# Side-chain replacements in an antibody Fv directed at a bacterial polyketide cyclase

The surface that the antibody Fv covered on its target, a bacterial polyketide cyclase, consisted of a hydrophobic patch of loop and helix residues and an adjoining stretch of strands bearing lysines. No binding measurements entered this work, and every structure and effect described was predicted.

Target sequence: MKRYSVSKIIQASPEKIWRILTNIDDYPNWNPGVNKIEGSLKPGKKIKIFAKISPNRAFPAKVTTLEPCKKMIWTGGAPLKFMFKGERTFTLVPQENGITKFDMQEVFSGVMSPLIPIPDLTPSFQEFAEALKVKAEA

Starting design: VH: EVQLVQSGAEVKKPGSSVKVSCKASGGSFSKSYISWVRQAPGQGLEWMGAILVILGIPNYAQKFQGRVTITADESTSTAYMELSSLRSEDTAVYYCARGLFFRAQLAYWGQGTLVTVSS VL: NFMLTQPHSVSESPGKTVTISCTRSSGSVLKYSVQWYQQRPGSAPTTVIYEDDDRSSGVPDRFSGSIDSSSNSASLTISGLKTEDEADYYCQSDDSSSASPIFGGGTKLTVL

Predicted starting complex, target first:
């Protein structure tokens, strides 16, 4: 099991941050790590993430949780999830005075996970969170 | 293309064992996830277990734990399922099915092997 | 452990649309994939839908899959019914903790 996470304090409301996170068509305009996201960001619907780190391959995922202004989970990996699963969780926790704590976590699991070469995602996660902070605070 | 050919029908007495073979051709056998699914007459499909060939790791349904053994022989591209302590309730068609790595489906199914357990 | 419940049988006339349900007893259909298999009499099963709504190669687009979180169910919908669609249909799912795929009880589709 491998886990990557980032936390960022953002001086914006959970509602403003949520609008940015869920506007998948706009990701290329604010997120330097994402070329495009295709699909529908609704519970049970699928998306494809075209990341700069893997320019020749989309990452398919299913929206497995969507709690407005609170939590969103994208789940990918093999179709039989016990073999390989990647789960990205976005969490917004309101703080005082219009400040929000943003958390993003990716957990890789499953019996095949030791055979899958997963790069260190920490730099790309830090870049994601910083870009989101800049966008939300503008 | 991928094909799965199973061994022929068998008639067994209660208390004995049966070993069904599943020979794969086409594709990479070592990257296969080979499942075994049975179907009693007039009944639905029941997953028995599987083997991830590259790791040699079997996984069994709880109902069959202790009675089923699933193995694979890479040199012959053949998977095996052995079911012991046979009862009349084990009369069924036994299927092998191959899962494609990173695909949702059991995309390729063998033709089935009828095992009849009669006293 | 969970169960998948399907109707025992459904029937409809050629050219019409039928929907076969598959209700999951525990764990959310949002979190786990649902597959659909077709089995004609005397034949091995074939996969028609995987990952909730993706069609297998060669499966016509009149076959579609969906999930519904409020009822915790999956559905297979067949429009423009043809007599060759007469078969048994099984849904299948898993959970990430058990590593044990579970099939529904199956639904016999009759095309009148």

Numbering is sequential along each chain and follows no antibody scheme. Binder residues are marked heavy or light, and unmarked residues belong to the target.

Initially, heavy Y33 rested against L80, F82 and M83, while heavy F101 and F102 together covered A78, M83, F84, M112 and I116. The acidic CDR-L2 residues, light E51 to D54, formed salt bridges with K46, K62 and K81. Each step was compared with the baseline, the best design up to that point. Replacements always came in groups, so the roles suggested for individual residues are inferences.

1. Owing to light S96→T and A99→R, the complex was predicted to strengthen. In CDR-L3, light S96 had only grazed K85, whereas threonine packed against K81, and arginine kept the alanine's contact with F82. The larger side chains may have buried more surface. Light S33 also gained contact with P79, although light V29 lost its backbone hydrogen bond to K62. This variant became the baseline.

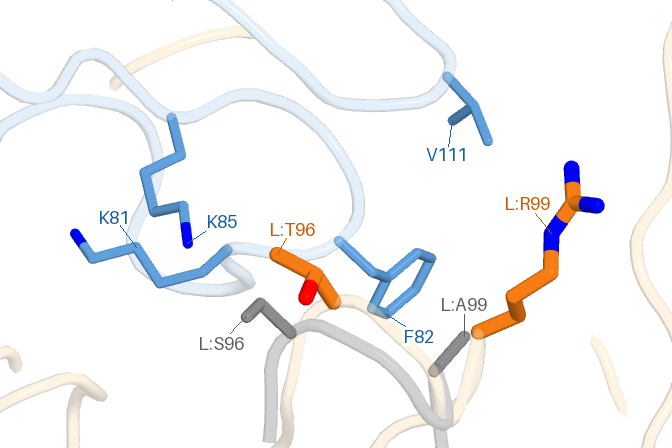
Light S96→T and A99→R near K81, F82, K85 and V111, with old side chains in gray, new ones in orange and target residues in blue. Throughout, dashed lines are the polar contacts of just the one model drawn; only those that persist from model to model count as bonds in the text.

2. With heavy L52→I and light E51→L, D52→R and D54→S, the binder was expected to bind far less tightly. No reliable pose emerged, and the baseline was kept. Heavy L52 had contacted M112 and light E51 had contacted K46 and P79, while light D52 and D54 had paired with K62 and K46, respectively. Removing three acids and adding an arginine beside these lysines probably spoiled the charge complementarity.

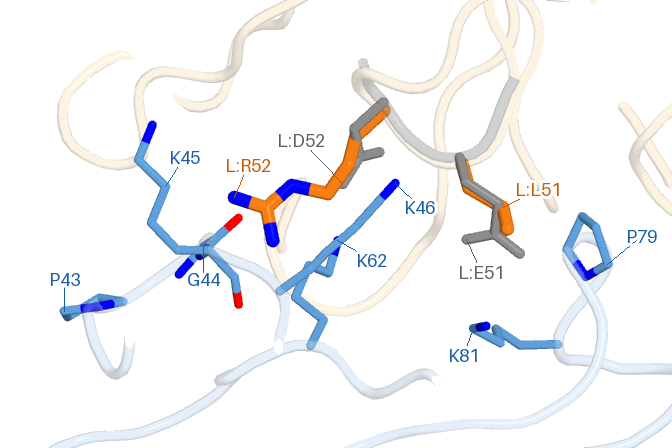
Light E51→L and D52→R, laid onto the baseline pose, near K46, K62, P79 and K81.

3. Introduced into the binder, heavy L55→F, N59→E and R103→Y with light S100→G compromised the predicted affinity. In CDR-H2, phenylalanine lay against L115 as leucine had, and the other three positions stayed at the fringe of the interface. Light V29 even recovered its bond to K62, so the contacts did not explain the decline. The baseline stood.

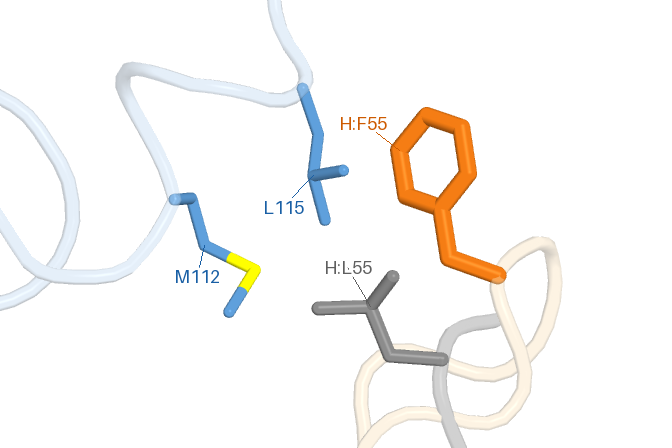
Heavy L55→F beside M112 and L115.

4. Upon heavy R103→M and light L30→N, S33→Q and D94→M, the modelled complex formed far less readily. The variant could not be placed with confidence and was discarded. In the baseline, light L30 had packed against P43 and light S33 against P79, while light D94 had hydrogen-bonded to the backbone of K81 and F82. Methionine is a poor substitute for a carboxylate in such bonds, which offered one plausible cause.

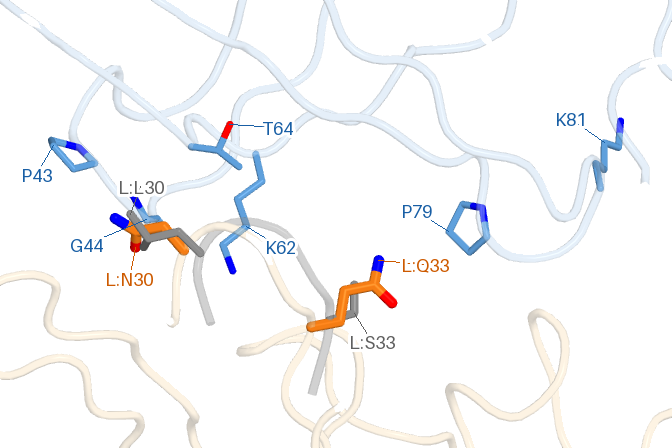
Light L30→N and S33→Q near P43, K62, T64 and P79.

5. For the variant carrying heavy Y33→S and I54→F with light L30→Y and S33→F, predicted affinity for the target decreased sharply. Its binding mode was uncertain, and it was not retained. Serine removed the CDR-H1 ring that had lain against M83, while the two new rings in CDR-L1 may have crowded the space around P43 and P79.

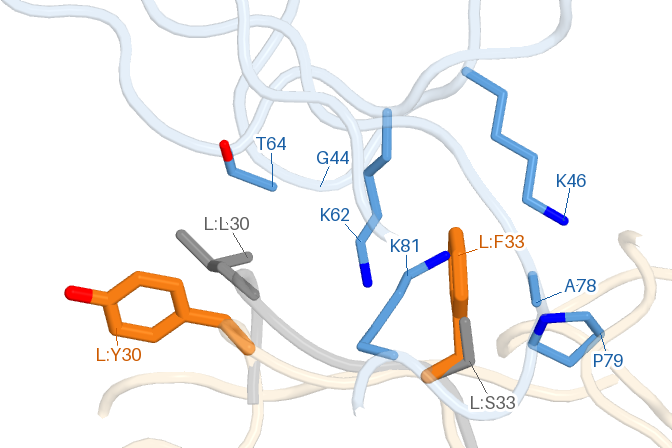
Light L30→Y and S33→F, superposed on the baseline pose, near G44, K62, T64 and P79.

6. As long as heavy F101→W and A104→F and light D52→G and T96→D were included, the binder was predicted to fall far short of the baseline. No dependable structure resulted, and the set was dropped. Glycine could not keep the salt bridge to K62, and aspartate replaced a threonine that had packed against K81. The enlarged CDR-H3 side chains may also have fitted poorly beside M112, I116 and P79.

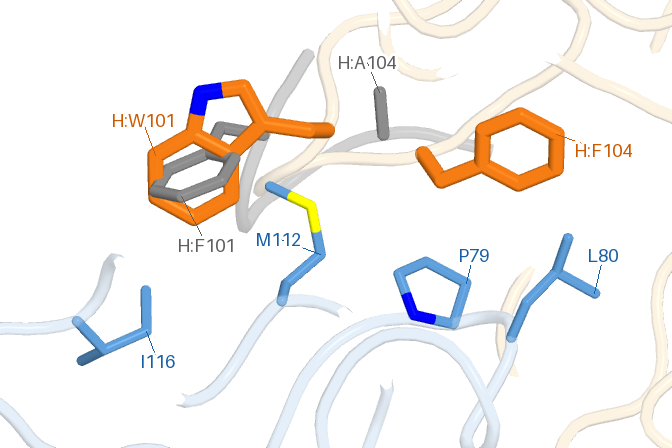
Heavy F101→W and A104→F with P79, L80, M112 and I116.

7. Owing to light K31→A, Y32→N, S33→Y and R99→E, the complex was predicted to weaken greatly. The new contacts could not be assigned, and the baseline remained. Previously, light Y32 had made a backbone hydrogen bond to K62 and light R99 had leaned on F82. As in step 5, a ring replaced the small light S33 next to P79, again suggesting limited room there.

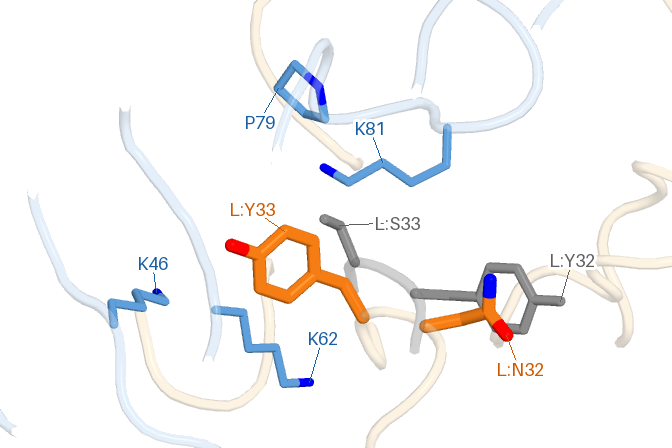
Light S33→Y and Y32→N near K46, K62, P79 and K81.

8. With heavy L52→I and R103→E and light S33→N and D94→E, the binder was expected to bind more tightly. Light N33 hydrogen-bonded to the backbone of P79, where serine had only packed, so a short amide apparently had suitable reach. Light E94 preserved the bonds to the backbone of K81 and F82, and its packing shifted from L80 and F82 to L80 and K81. Heavy I52 touched M83 as well as M112, while heavy E103 stayed peripheral. Heavy I54 and F101 also gained contact with M112 and M83, respectively. All four replacements were carried forward.

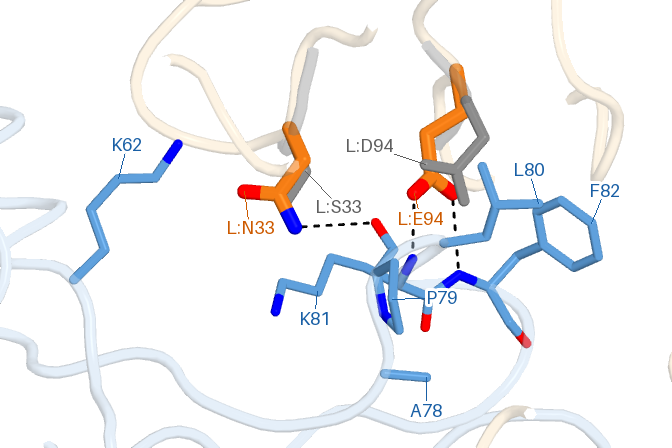
Light D94→E and S33→N beside P79, L80, K81 and F82.

9. Introduced together, heavy K31→G and L100→E and light S56→P and R99→E gave a poorer computed affinity. The first three positions had no persistent target contact before or after, although indirect effects on loop shape were possible. Light E99 kept the arginine's contact with F82 but not with V111, and heavy F102 lost I116. This thinner packing may have contributed, and the baseline was unchanged.

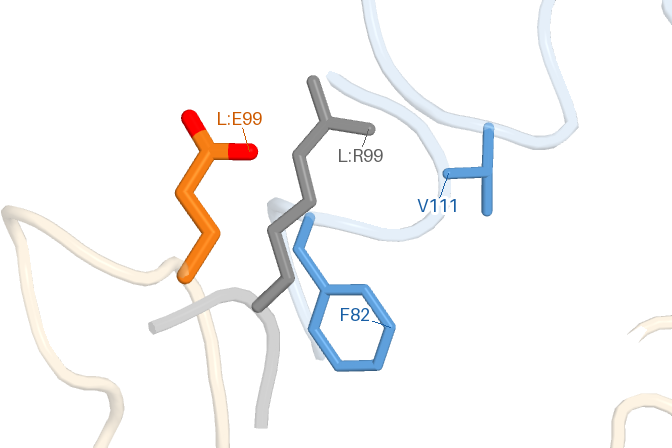
Light R99→E beside F82 and V111.

10. Upon heavy I52→L and F101→A and light R99→M and S100→A, the complex was predicted to form less readily. Heavy F101 had packed against M83, M112 and I116, whereas alanine only brushed the two methionines. The other replaced positions kept their contacts, and heavy L55 lost M112. Removal of the ring from the hydrophobic patch therefore seemed the likeliest cause. The variant was set aside.

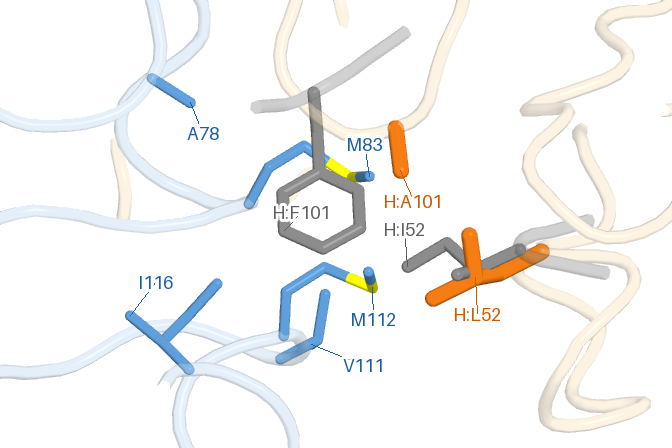
Heavy F101→A and I52→L near M83, M112 and I116.

11. The modelled affinity of the variant with heavy Y33→E and light N33→A, D54→W and S100→F decreased steeply. It had no trustworthy pose and was rejected. Glutamate put a charge where heavy Y33 had covered L80, F82 and M83, presumably at a cost in desolvation. The light-chain side chains that had hydrogen-bonded to P79 and supplied one salt bridge to K46 were also gone.

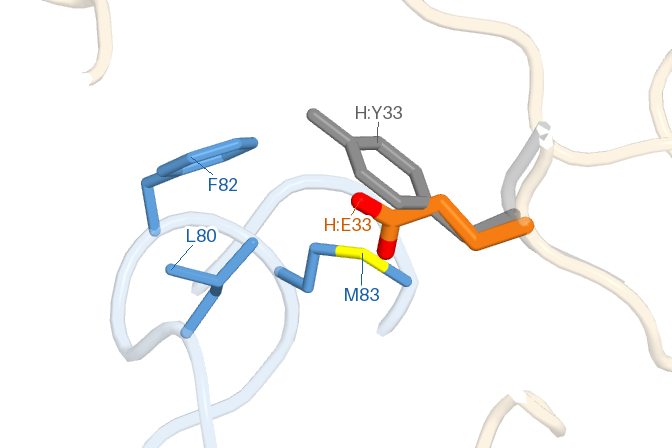
Heavy Y33→E, laid onto the baseline pose, beside L80, F82 and M83.

12. As long as light K31→D, Y32→N, D54→K and P101→L were included, the binder was predicted to outbind the baseline. All four new residues merely skirted the target, and both the backbone bond from light Y32 to K62 and the salt bridge from light D54 to K46 disappeared. Elsewhere, heavy F102 gained a backbone-to-backbone hydrogen bond with L80 and contact with M112, and light L30 reached G44. Against this, heavy Y33 lost M83, and heavy I52 and I54 lost M112. Reversing the charge at light position 31, near K81, may have helped, but the mixed contacts gave no clear explanation. This set entered the baseline.

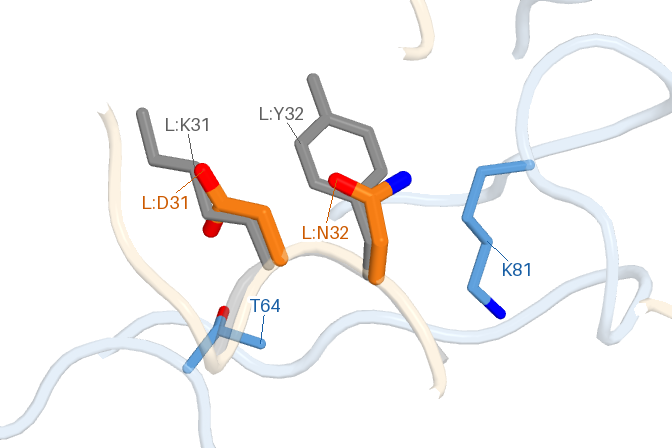
Light Y32→N and K31→D near T64 and K81.

13. Owing to heavy L55→M and F102→L and light D53→V and E94→V, the modelled complex weakened markedly. Its geometry was unresolved, and the baseline was kept. Valine could reproduce neither the salt bridge from light D53 to K46 nor the bonds from light E94 to the backbone of K81 and F82. Leucine also offered less surface than heavy F102 had spread over A78, M83 and M112. Any of these losses could have mattered.

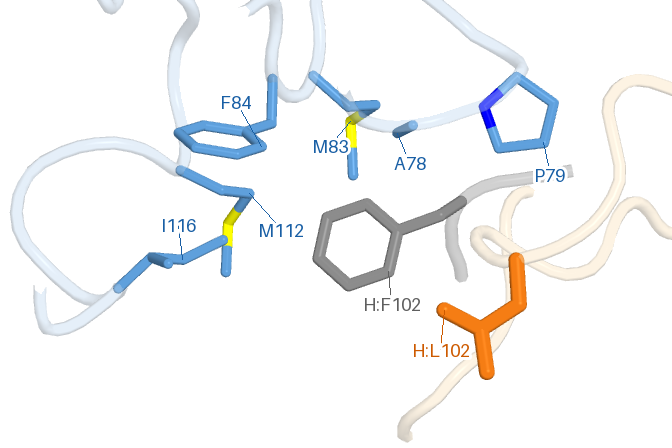
Heavy F102→L, superposed on the baseline pose, near A78, M83, F84 and M112.

14. With heavy Y33→R, I52→V and F101→W and light R99→G, the binder was expected to bind much less tightly. Heavy R33 held L80 but lost F82, while light G99 scarcely reached F82 and lost V111. Heavy V52 retained M83, and heavy W101 added M83 to its contact with M112. However, heavy F102 lost A78 and M112, and heavy A104 lost P79. The tryptophan may have displaced its neighbours, compounding the reduced coverage of F82. None of these replacements was adopted.

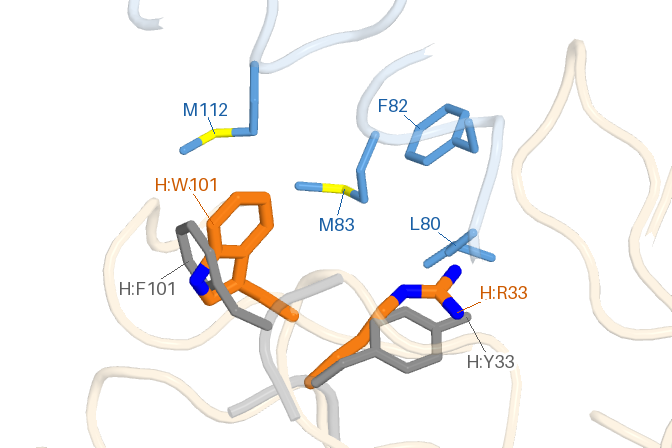
Heavy F101→W and Y33→R with L80, F82, M83 and M112.

The best design overall came from step 12 and was predicted to bind far better than the starting Fv. It combined heavy L52→I and R103→E with light K31→D, Y32→N, S33→N, D54→K, D94→E, S96→T, A99→R and P101→L, and its interface was modelled with confidence.

Final design: VH: EVQLVQSGAEVKKPGSSVKVSCKASGGSFSKSYISWVRQAPGQGLEWMGAIIVILGIPNYAQKFQGRVTITADESTSTAYMELSSLRSEDTAVYYCARGLFFEAQLAYWGQGTLVTVSS VL: NFMLTQPHSVSESPGKTVTISCTRSSGSVLDNNVQWYQQRPGSAPTTVIYEDDKRSSGVPDRFSGSIDSSSNSASLTISGLKTEDEADYYCQSEDTSSRSLIFGGGTKLTVL

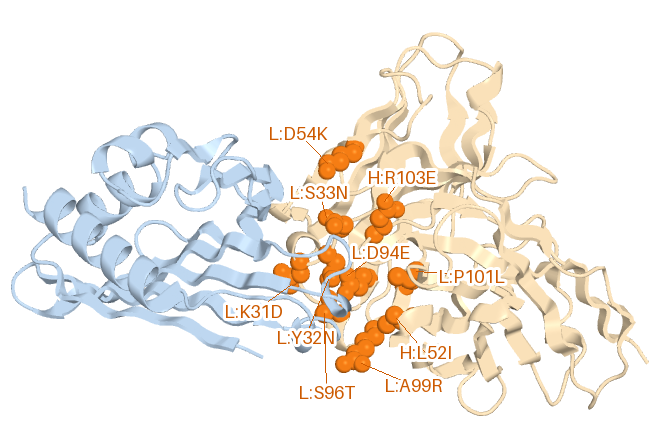
The whole final complex, with the target in pale blue, the binder in pale orange and side chains that differ from the start as orange spheres.

Over the hydrophobic patch, the predictions favored aromatic residues: heavy Y33 on L80 and F82, heavy F101 on M112, and heavy F102 across A78, M83 and M112. Aliphatic heavy I52 and L55 supported them, and light T96 and R99 added packing around F82. For the exposed backbone from P79 to F82, the preferred partners were a short amide at light 33 and a carboxylate at light 94. Along the strands, the favored arrangement placed light L30 on P43, G44 and T64 and kept acids at light 51 to 53 facing K46 and K62, whereas the acid at light 54 was dispensable.

Although no replacement was tested alone, the predictions argued against stripping the acids from light 51 to 53, placing bulky residues at light 33 or nonpolar ones at light 94, and exchanging the three heavy-chain aromatics for smaller or charged residues, or for tryptophan at heavy 101.